Changing a nanobody against a nicotinamidase

The target is the nicotinamidase of Gracilibacillus boraciitolerans: MMKKTAVLVIDMINNFNFYEGDLLLHNTKEILSNVVKLKKYAKEHQFPIIYINDHYDTWDTNYKQIAQTCSSEKNEEVIAQGIPEKEDYFIMKPQMSGFFRTPLRSLLEHLEIEHLILTGIAGNICVLFTANDAHMRGYTIHVPPENCIASNTDRHNKEALKLMSEVFKADTEAI

The starting binder is a nanobody (VHH): QVQLVESGGGLVQPGRSLRLSCAASGYTFGIILMAWYRQAPGKQRELVASIFLFGTTEYADSVKGRFTISRDNGKNTVYLQMNSLKPEDTAVYYCNVQNDDYWGQGTQVTVSS

Folding the sequences together gives this model.
């Protein structure tokens, strides 16, 4: 039985203006080709793509002001991968998890989603905490390929993937 | 009031070039994303190319290497340089700003012998 699947693209609109932000930017650039492949895979299979992003104090609920606030010459290549297309969904989040005080759960129920493919940043922060909330709510989780999420360091990324695999039973195999 | 005015289309022979332009007015802030779409008769509108404020670009596979998108941020104007035109490039070309569901009248490009 094939489960109804959605792809979550987490926090790709990011200004990287924090301690170790340049490390995360570098590692995020390294995963961009995989993020692109995953989005193409989702379109080919008609899986909904849901972008979930911090609001960066814009308090405007669409991506346009967030992208305007975050964009610079150094990060524009990354931000481009966080911009929803017309058929995609966009959700602003106030905290680390994409589920916390957002309509994500309601949207997933409306779309009858059972399985989530996760991509984005940071692997050991917003991706991890979103995966935890998804797991606790009965969603099955796939993080493919291993280089579809990025963290400030490779160690933090590997630790997050190990937790997601071992504790949340996430599939970490390539698609 | 937002307005999008496309220009530069025409009838050309295969292998020739055209340069499209689109002026966007009615915006009070910088425009992050500008794009060109096209729609051939009986087909859905499709993305041709997009360009972000600082020059990051994306192209449809069918036009890579032949078309170049550019922008003048001071004029809020986006351009499409179309080289090596083929009959399958025949369409009405539309510009778009920030993925809004707002469209101008477009400009016709016809590539024919």
């Amino acid at each position: 039985m094939m489960k109804k699947t959605a792809v979550l693209v987490i926090d790709m609109i990011n200004n990287f203006n924090f301690y170790e932000g340049d490390l995360l930017l570098h590692n995020t650039k390294e995963i961009l080709s995989n993020v692109v492949k995953l989005k193409k895979y989702a379109k080919e299979h008609q899986f909904p793509i849901i972008y979930i992003n911090d609001h960066y104090d814009t308090w405007d609920t669409n991506y346009k002001q967030i992208a305007q606030t975050c964009s610079s010459e150094k990060n524009e290549e990354v931000i481009a991968q966080g911009i929803p297309e017309k058929e995609d969904y966009f959700i602003m989040k106030p905290q680390m998890s994409g589920f916390f005080r957002t309509p994500l759960r309601s949207l997933l129920e409306h779309l009858e989603i059972e399985h989530l493919i996760l991509t984005g940043i940071a692997g050991n922060i917003c991706v991890l905490f979103t995966a935890n909330d998804a797991h606790m709510r009965g969603y099955t989780i796939h993080v493919p390929p291993e280089n579809c999420i990025a963290s400030n360091t490779d160690r933090h990324n590997k630790e997050a993937l190990k937790l997601m695999s071992e504790v949340f039973k996430a599939d970490t195999e390539a698609i | 009031q937002v307005q999008l005015v496309e220009s530069g289309g025409g009838l050309v022979q295969p292998g020739r070039s055209l340069r499209l332009s689109c002026a966007a007015s009615g915006y009070t802030f910088g425009i992050i994303l500008m794009a060109w779409y096209r729609q051939a008769p009986g087909k859905q509108r499709e993305l041709v190319a997009s360009i972000f404020l600082f020059g990051t670009t994306e192209y449809a596979d069918s036009v890579k290497g032949r078309f170049t998108i550019s922008r003048d941020n001071g004029k809020n104007t986006v351009y499409l340089q179309m080289n090596s035109l083929k009959p399958e490039d025949t369409a009405v070309y539309y510009c778009n700003v920030q993925n809004d569901d707002y469209w101008g009248q477009g400009t016709q490009v016809t590539v024919s012998s």

The site takes in the target's helical residues Tyr63, Lys64, Ala67, Gln68, Glu76, Glu77 and Ala80, and its loop residues Ser71, Ser72, Glu73, Ile83 and Glu85. Numbering runs sequentially along each chain, with no antibody scheme, and all mutations are in the binder. Every structure and binding effect here is computed rather than measured, and may be mistaken.

We begin with the starting nanobody as the current lead. Suppose it had phenylalanine in place of Leu53 and glutamate in place of Gly55, both in CDR2. Would it be predicted to bind more poorly?

Result: Yes, far more poorly, and no reliable pose emerges. Both original residues hydrogen-bond through their backbones to the target's Glu76. An acid beside that carboxylate may be repelled, or the larger side chains may crowd the loop. The lead stays.

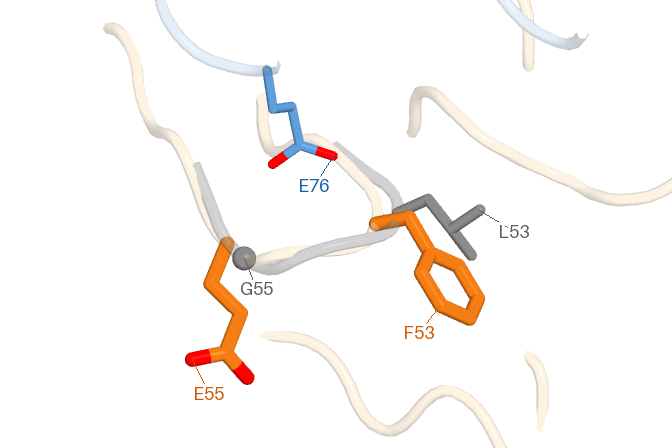
Phenylalanine at 53 and glutamate at 55 near Glu76, with old side chains gray, new ones orange and target residues blue. Throughout, dashed lines are the polar contacts of just the one model drawn; the text goes by what most predictions agree on, which may be fewer bonds.

Is the variant with asparagine in place of Gly30, in CDR1, and tyrosine in place of Phe54, in CDR2, predicted to be the better binder?

Result: Yes, predicted better. Gly30 only grazes the target's Gln68, whereas Asn30 makes a backbone hydrogen bond to it. Tyr54 gives up packing on the target's Ser71 but still lies against Ser72, Glu73 and Glu76, with its backbone bonded to Glu76. Its hydroxyl may suit this polar surface, though either mutation could explain the gain. Both enter the current lead.

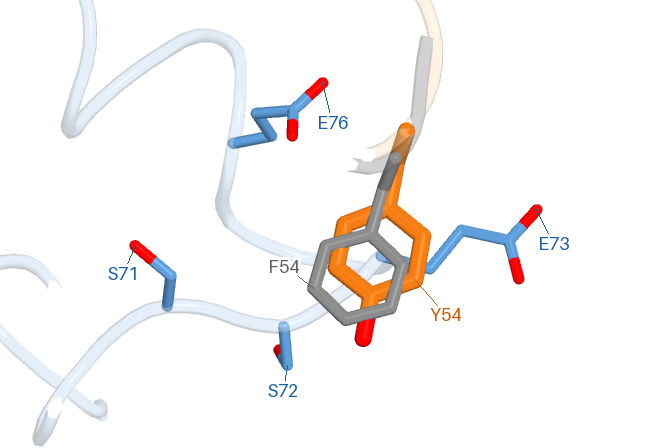
Tyrosine in place of Phe54, with the target's Ser71, Ser72, Glu73 and Glu76.

Do glutamate in place of Tyr54 and glutamine in place of Asp100, in CDR3, weaken or strengthen predicted binding?

Result: They weaken it greatly, leaving no trustworthy pose. Glu54 would put a negative charge where the ring meets the target's Glu73 and Glu76, while neutral Gln100 cannot keep the salt bridge to the target's Lys64. Both changes plausibly hurt, and neither is kept.

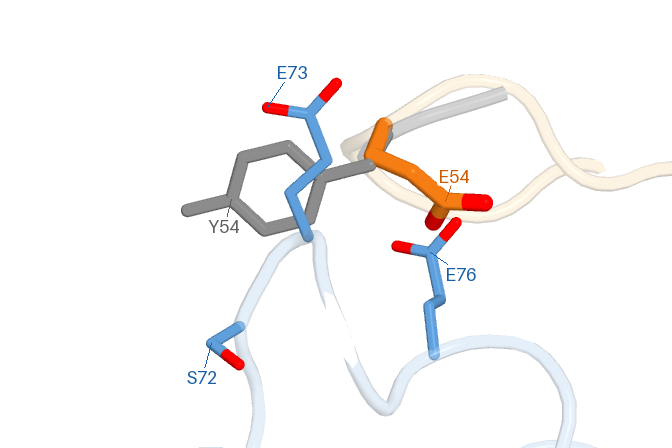
Glutamate at 54, laid onto the lead's pose beside the target's Ser72, Glu73 and Glu76.

Is predicted binding diminished with leucine in place of Ile32, in CDR1, and valine in place of Tyr54?

Result: Yes, sharply, and the binder cannot be placed with confidence. In the lead, Ile32 rests on the target's Gln68 and Tyr54 spans Ser72, Glu73 and Glu76. Valine is probably too short to cover that patch, although this pair cannot assign the blame. The lead stands.

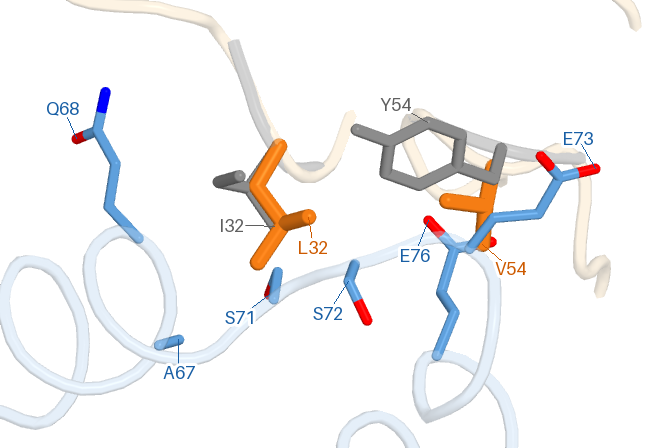
Valine at 54 and leucine at 32, laid onto the lead's pose near the target's Gln68, Ser72, Glu73 and Glu76.

Suppose tryptophan stood in place of Leu33, in CDR1, and aspartate in place of Gln98, in CDR3. Would we expect a poorer binder?

Result: Yes, a poorer one. Leu33 just brushes the target's Ile83, and the larger tryptophan finds no lasting contact. Asp98 still packs on the target's Lys64 but lacks Gln98's backbone hydrogen bonds to Tyr63 and Lys64. Those losses may outweigh the binder's Tyr54 gaining contact with Ser71. Neither mutation is kept.

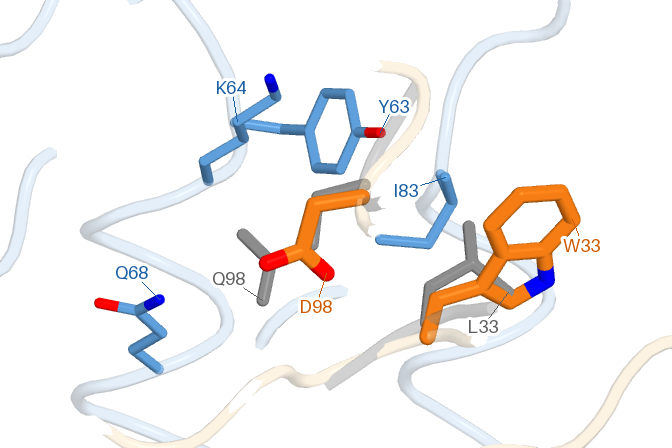
Aspartate at 98 and tryptophan at 33, with the target's Tyr63, Lys64, Gln68 and Ile83.

With isoleucine in place of Leu53 and serine in place of Thr56, both in CDR2, is the variant predicted to bind better?

Result: No, predicted far worse, with no dependable pose. Both original backbones bond to the target's Glu76, and Thr56 adds a side-chain hydrogen bond and packing on Glu76 and Glu77. Serine keeps the hydroxyl but loses a methyl, and isoleucine branches closer to the backbone. This loop may be sensitive to small changes of shape. The lead is unchanged.

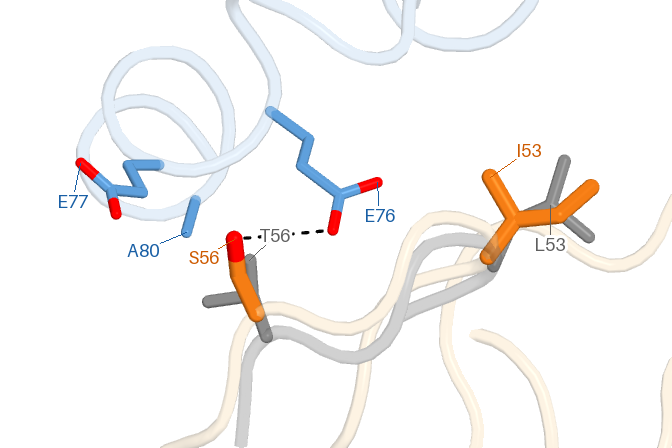
Serine at 56 and isoleucine at 53, with the target's Glu76, Glu77 and Ala80.

Does leucine in place of Ile32, together with lysine in place of Glu58 in CDR2, weaken or strengthen modelled binding?

Result: The pair strengthens it. Leu32 packs on the target's Ala67, a nonpolar partner, where isoleucine met Gln68. Glu58 hardly reaches the target's Ala80 and Gln81, but Lys58 lies against Ala80 and hydrogen-bonds to its backbone. A positive charge may also suit this acidic neighborhood. The binder's Asn99 loses its hydrogen bond to the backbone of the target's Pro84, yet both mutations join the current lead. Leucine's presence here suggests that valine was the trouble in their earlier pairing.

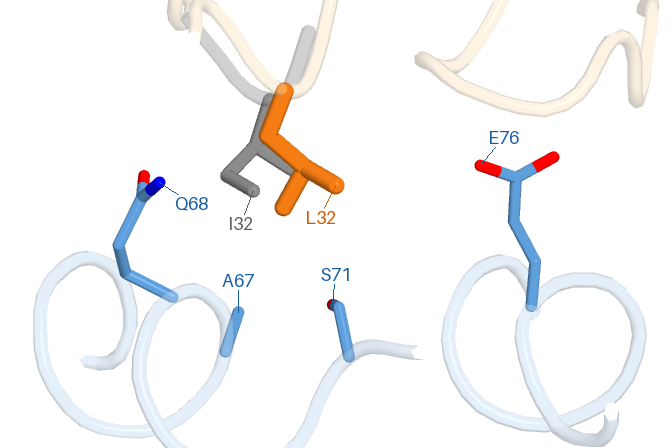
Leucine in place of Ile32, with the target's Ala67, Gln68, Ser71 and Glu76.

Is computed binding diminished with asparagine in place of Phe52, in CDR2, and glutamate in place of Asp100?

Result: Yes, severely, and no convincing pose remains. Phe52 packs on the target's Glu76, Ala80 and Ile83, a largely nonpolar contact that small, polar asparagine would struggle to replace. Glu100 keeps the charge that pairs with the target's Lys64, though its extra length could matter. We keep the lead.

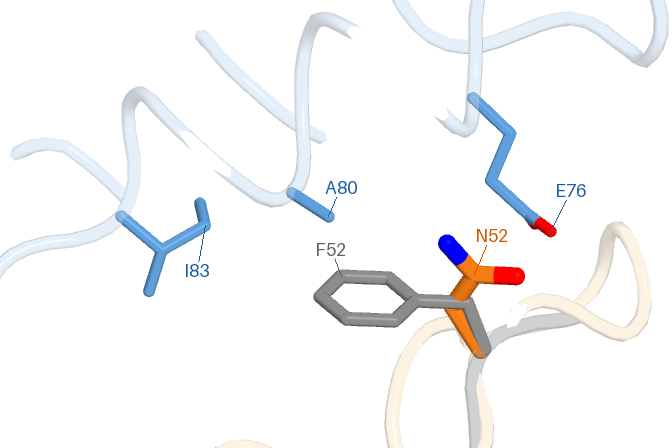
Asparagine at 52, laid onto the lead's pose by the target's Glu76, Ala80 and Ile83.

Suppose we had isoleucine in place of Leu32 and tyrosine in place of Phe52. Would predicted binding be poorer?

Result: Yes, poorer. Ile32 moves from the target's Ala67 back to Gln68, while Tyr52 keeps the ring's contacts with Glu76, Ala80 and Ile83. The binder's Asn99 regains its bond to Pro84, but its Gln98 loses a backbone bond to Lys64. The cost may lie in the altered packing or the added hydroxyl. Neither mutation goes forward.

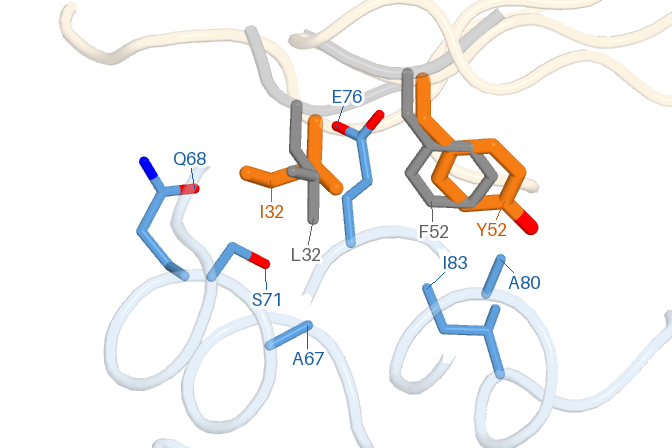
Tyrosine at 52 and isoleucine at 32, with the target's Ala67, Gln68, Glu76, Ala80 and Ile83.

Is the variant with lysine in place of Phe29, in CDR1, and phenylalanine in place of Asn99, in CDR3, the better binder by prediction?

Result: Yes, predicted better. Phe29 scarcely meets the target's Gln68, and Lys29 has no stable contact. Phe99 trades asparagine's hydrogen bond to the target's Tyr63 for packing on Tyr63, Lys64 and Ile83, whose ring and carbon chains suit an aromatic partner. That is the likelier source of the gain, though it is not tested alone.

Elsewhere, the binder's Lys58 leaves Ala80 for a salt bridge with the target's Glu85, its Asp101 pairs with Lys64, and its Phe52 loses Ile83. Both mutations pass into the current lead.

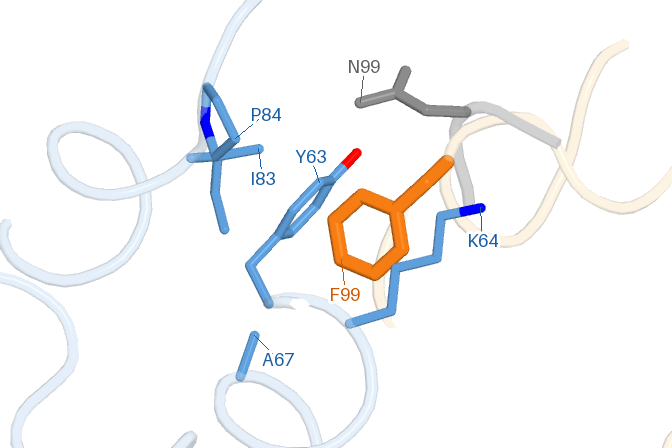
Phenylalanine in place of Asn99, with the target's Tyr63, Lys64, Ala67, Ile83 and Pro84.

Do arginine in place of Leu53 and histidine in place of Tyr54 weaken or strengthen expected binding?

Result: They weaken it greatly. Both backbones still bond to the target's Glu76, but the smaller His54 ring misses Ser72. The binder's Asp100 and Asp101 lose their salt bridges to Lys64, its Leu32 loses Ser71, and its Lys58 comes near the target's like-charged Lys39. The disturbance seems to spread well beyond CDR2. The lead holds.

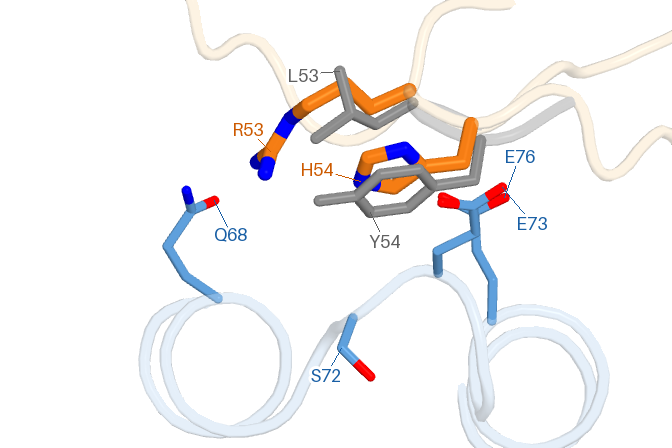
Histidine at 54 and arginine at 53, with the target's Gln68, Ser72, Glu73 and Glu76.

Is modelled binding diminished with serine in place of Asn30 and histidine in place of Phe52?

Result: Yes, heavily, with no credible pose. In the lead, Asn30 makes a backbone bond to the target's Gln68, and Phe52 packs on Glu76 and Ala80. Serine could in principle keep a backbone bond, so suspicion falls more on histidine's smaller, more polar ring. Both are dropped.

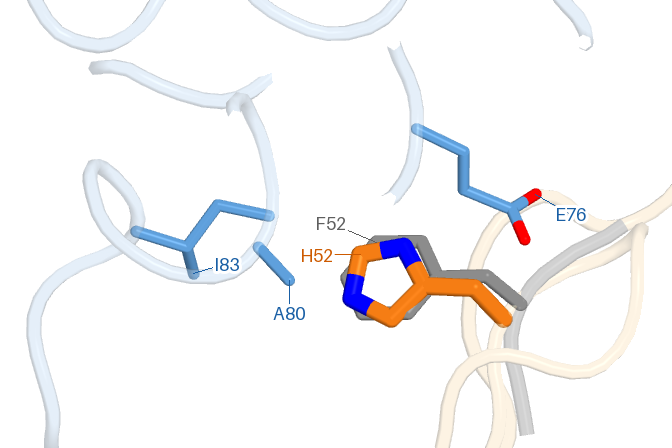
Histidine in place of Phe52, with the target's Glu76, Ala80 and Ile83.

Suppose CDR3 carried leucine in place of Gln98 and asparagine in place of Asp101. Would the binder be predicted poorer?

Result: Yes, poorer. Leu98 swaps glutamine's hydrogen bond to the target's Gln68 for packing and a backbone bond at Lys64, and neutral Asn101 loses the salt bridge to that lysine. The binder's Asn30 also lets go of Gln68, and its Phe99 of Lys64. Its Phe52 regains Ile83 and its Lys58 rebonds to Ala80, though close to the target's Lys39. The lost polar contacts apparently count for more, and the lead remains.

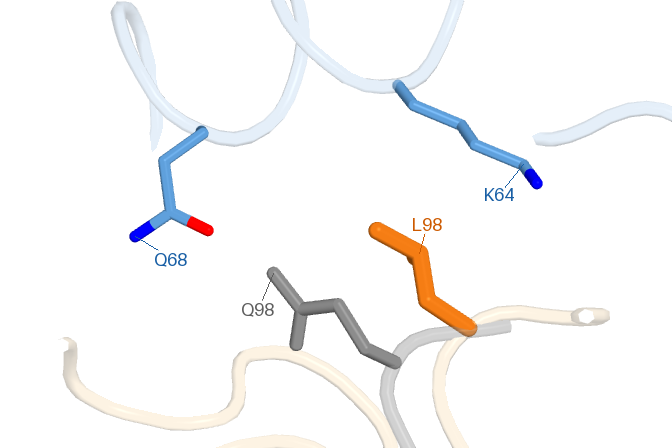
Leucine in place of Gln98, with the target's Lys64 and Gln68.

Is the variant with lysine in place of Tyr54 and histidine in place of Gly55 predicted to be the better binder?

Result: No, predicted far worse, and the pose shifts. Lys54 packs on the target's Ser71, while His55 takes over the tyrosine's patch on Ser72, Glu73 and Glu76. Both backbones still bond to Glu76, but Leu53's does not. The binder's Leu32 leaves Ser71 for Tyr63, Lys64 and Ile83, and its Asn30 loses Gln68. Adding positive charge near the target's acids is evidently not enough, and the lead is retained.

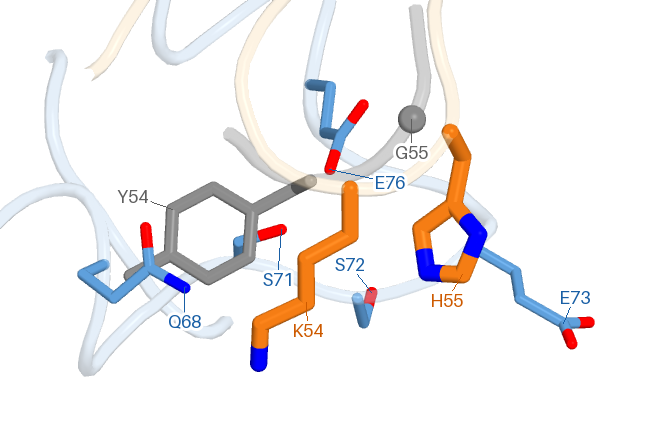
Lysine at 54 and histidine at 55, with the old binder laid onto the new pose near the target's Ser71, Ser72, Glu73 and Glu76.

Do aspartate in place of Phe52 and lysine in place of Gln98 weaken or strengthen computed binding?

Result: They weaken it drastically, and no pose is reliable. Asp52 would replace the ring on the target's Glu76 and Ala80 with a charge that repels Glu76. Lys98 replaces the glutamine bonded to the target's Gln68 and would bring a positive charge near Lys64. Neither is adopted.

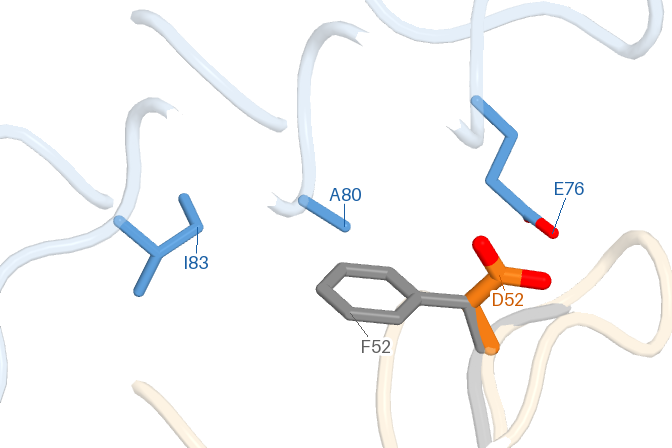
Aspartate at 52, laid onto the lead's pose by the target's Glu76, Ala80 and Ile83.

Is predicted binding diminished with isoleucine in place of Leu32 and valine in place of Leu53?

Result: Yes, diminished. Ile32 keeps the target's Gln68 and Ser71 but misses Ala67, and Val53 loses the backbone bond to Glu76. The binder's Asn30 and Gln98 both release Gln68, and its Asp100 releases Lys64. New packing of Phe52 on Ile83 and Phe99 on Ala67 does not seem to compensate. Both leucines stay.

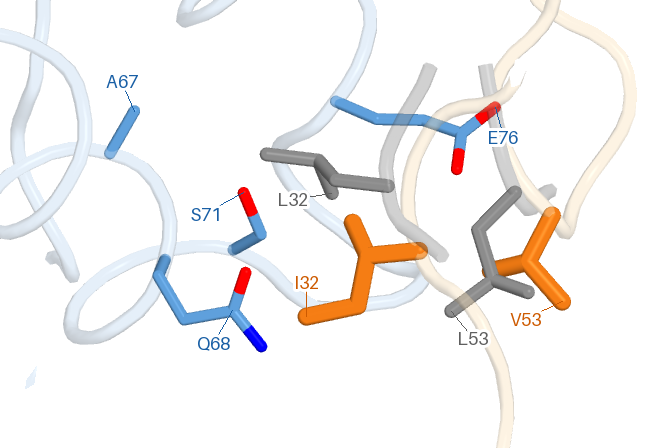
Isoleucine at 32 and valine at 53, with the target's Ala67, Gln68, Ser71 and Glu76.

Suppose glycine were in place of Asp100 and glutamate in place of Asp101. Would we expect poorer binding?

Result: Yes, poorer. Both aspartates form salt bridges with the target's Lys64, and neither replacement holds a contact. Glutamate retains the charge, so reach or loop shape probably matters too. The binder's Phe99 gains a backbone bond to Lys64, while its Asn30 loses Gln68. The aspartates are kept.

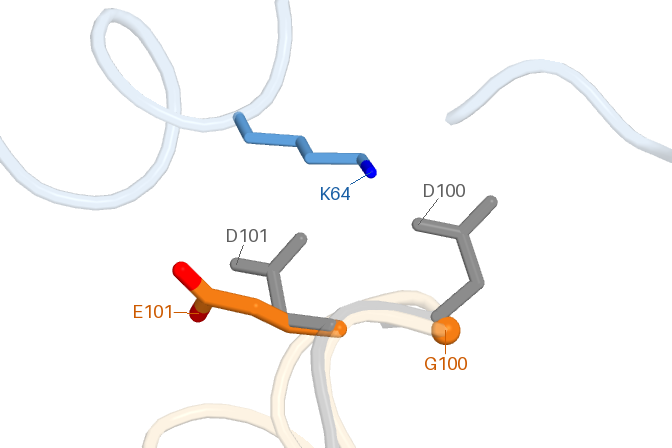
Glutamate at 101 and glycine at 100, with the target's Lys64.

Is the variant with glycine in place of Asn30 and phenylalanine in place of Tyr54 predicted to be the better binder?

Result: No, predicted worse, so the lead stays. Gly30 loses the backbone bond to the target's Gln68, while Phe54 matches tyrosine's contacts with Ser72, Glu73 and Glu76. The contacts thus point toward position 30, perhaps because glycine loosens the loop, but the two mutations are again inseparable.

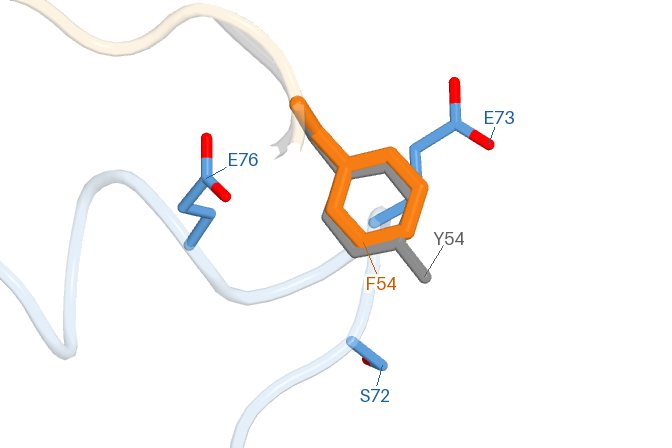
Phenylalanine in place of Tyr54, with the target's Ser72, Glu73 and Glu76.

The best design overall is the lead from the tenth step, carrying Lys29, Asn30, Leu32, Tyr54, Lys58 and Phe99: QVQLVESGGGLVQPGRSLRLSCAASGYTKNILLMAWYRQAPGKQRELVASIFLYGTTKYADSVKGRFTISRDNGKNTVYLQMNSLKPEDTAVYYCNVQFDDYWGQGTQVTVSS

It is predicted to bind far better than the starting nanobody, and its interface is modelled with confidence.

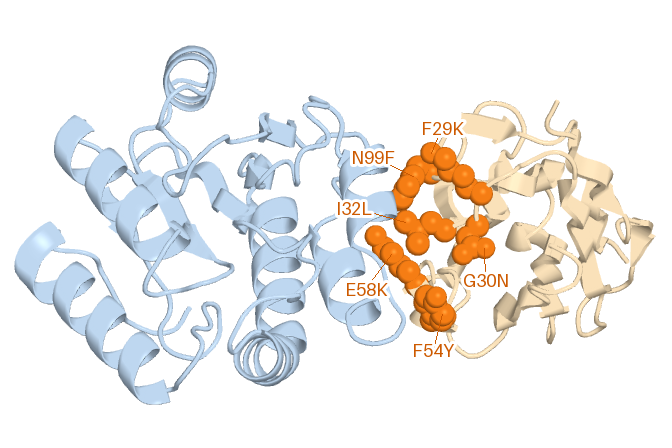
The final complex, with the target pale blue, the binder pale orange and side chains that differ from the start as orange spheres.

What, then, does this target want? Since the mutations come in pairs, preferences at single positions are inferences. The predictions favor a CDR2 that holds the target's Glu76 with the backbones of Leu53, Tyr54, Gly55 and Thr56, and with the threonine's hydroxyl. They favor phenylalanine at 52 against Glu76 and Ala80, a six-membered aromatic ring at 54 over Ser72 and Glu73, and lysine at 58 within reach of Glu85.

In CDR1, they favor asparagine at 30 bonded to the target's Gln68, and leucine at 32 packed on Ala67, Gln68 and Ser71. In CDR3, they favor glutamine at 98 for Gln68, phenylalanine at 99 against Tyr63, Lys64 and Ile83, and aspartates at 100 and 101 for Lys64.

The changes to avoid, by these predictions, are small or charged side chains or histidine at 52 and 54, replacements for Leu53, Gly55 or Thr56, even conservative ones, and anything that breaks the salt bridges to the target's Lys64.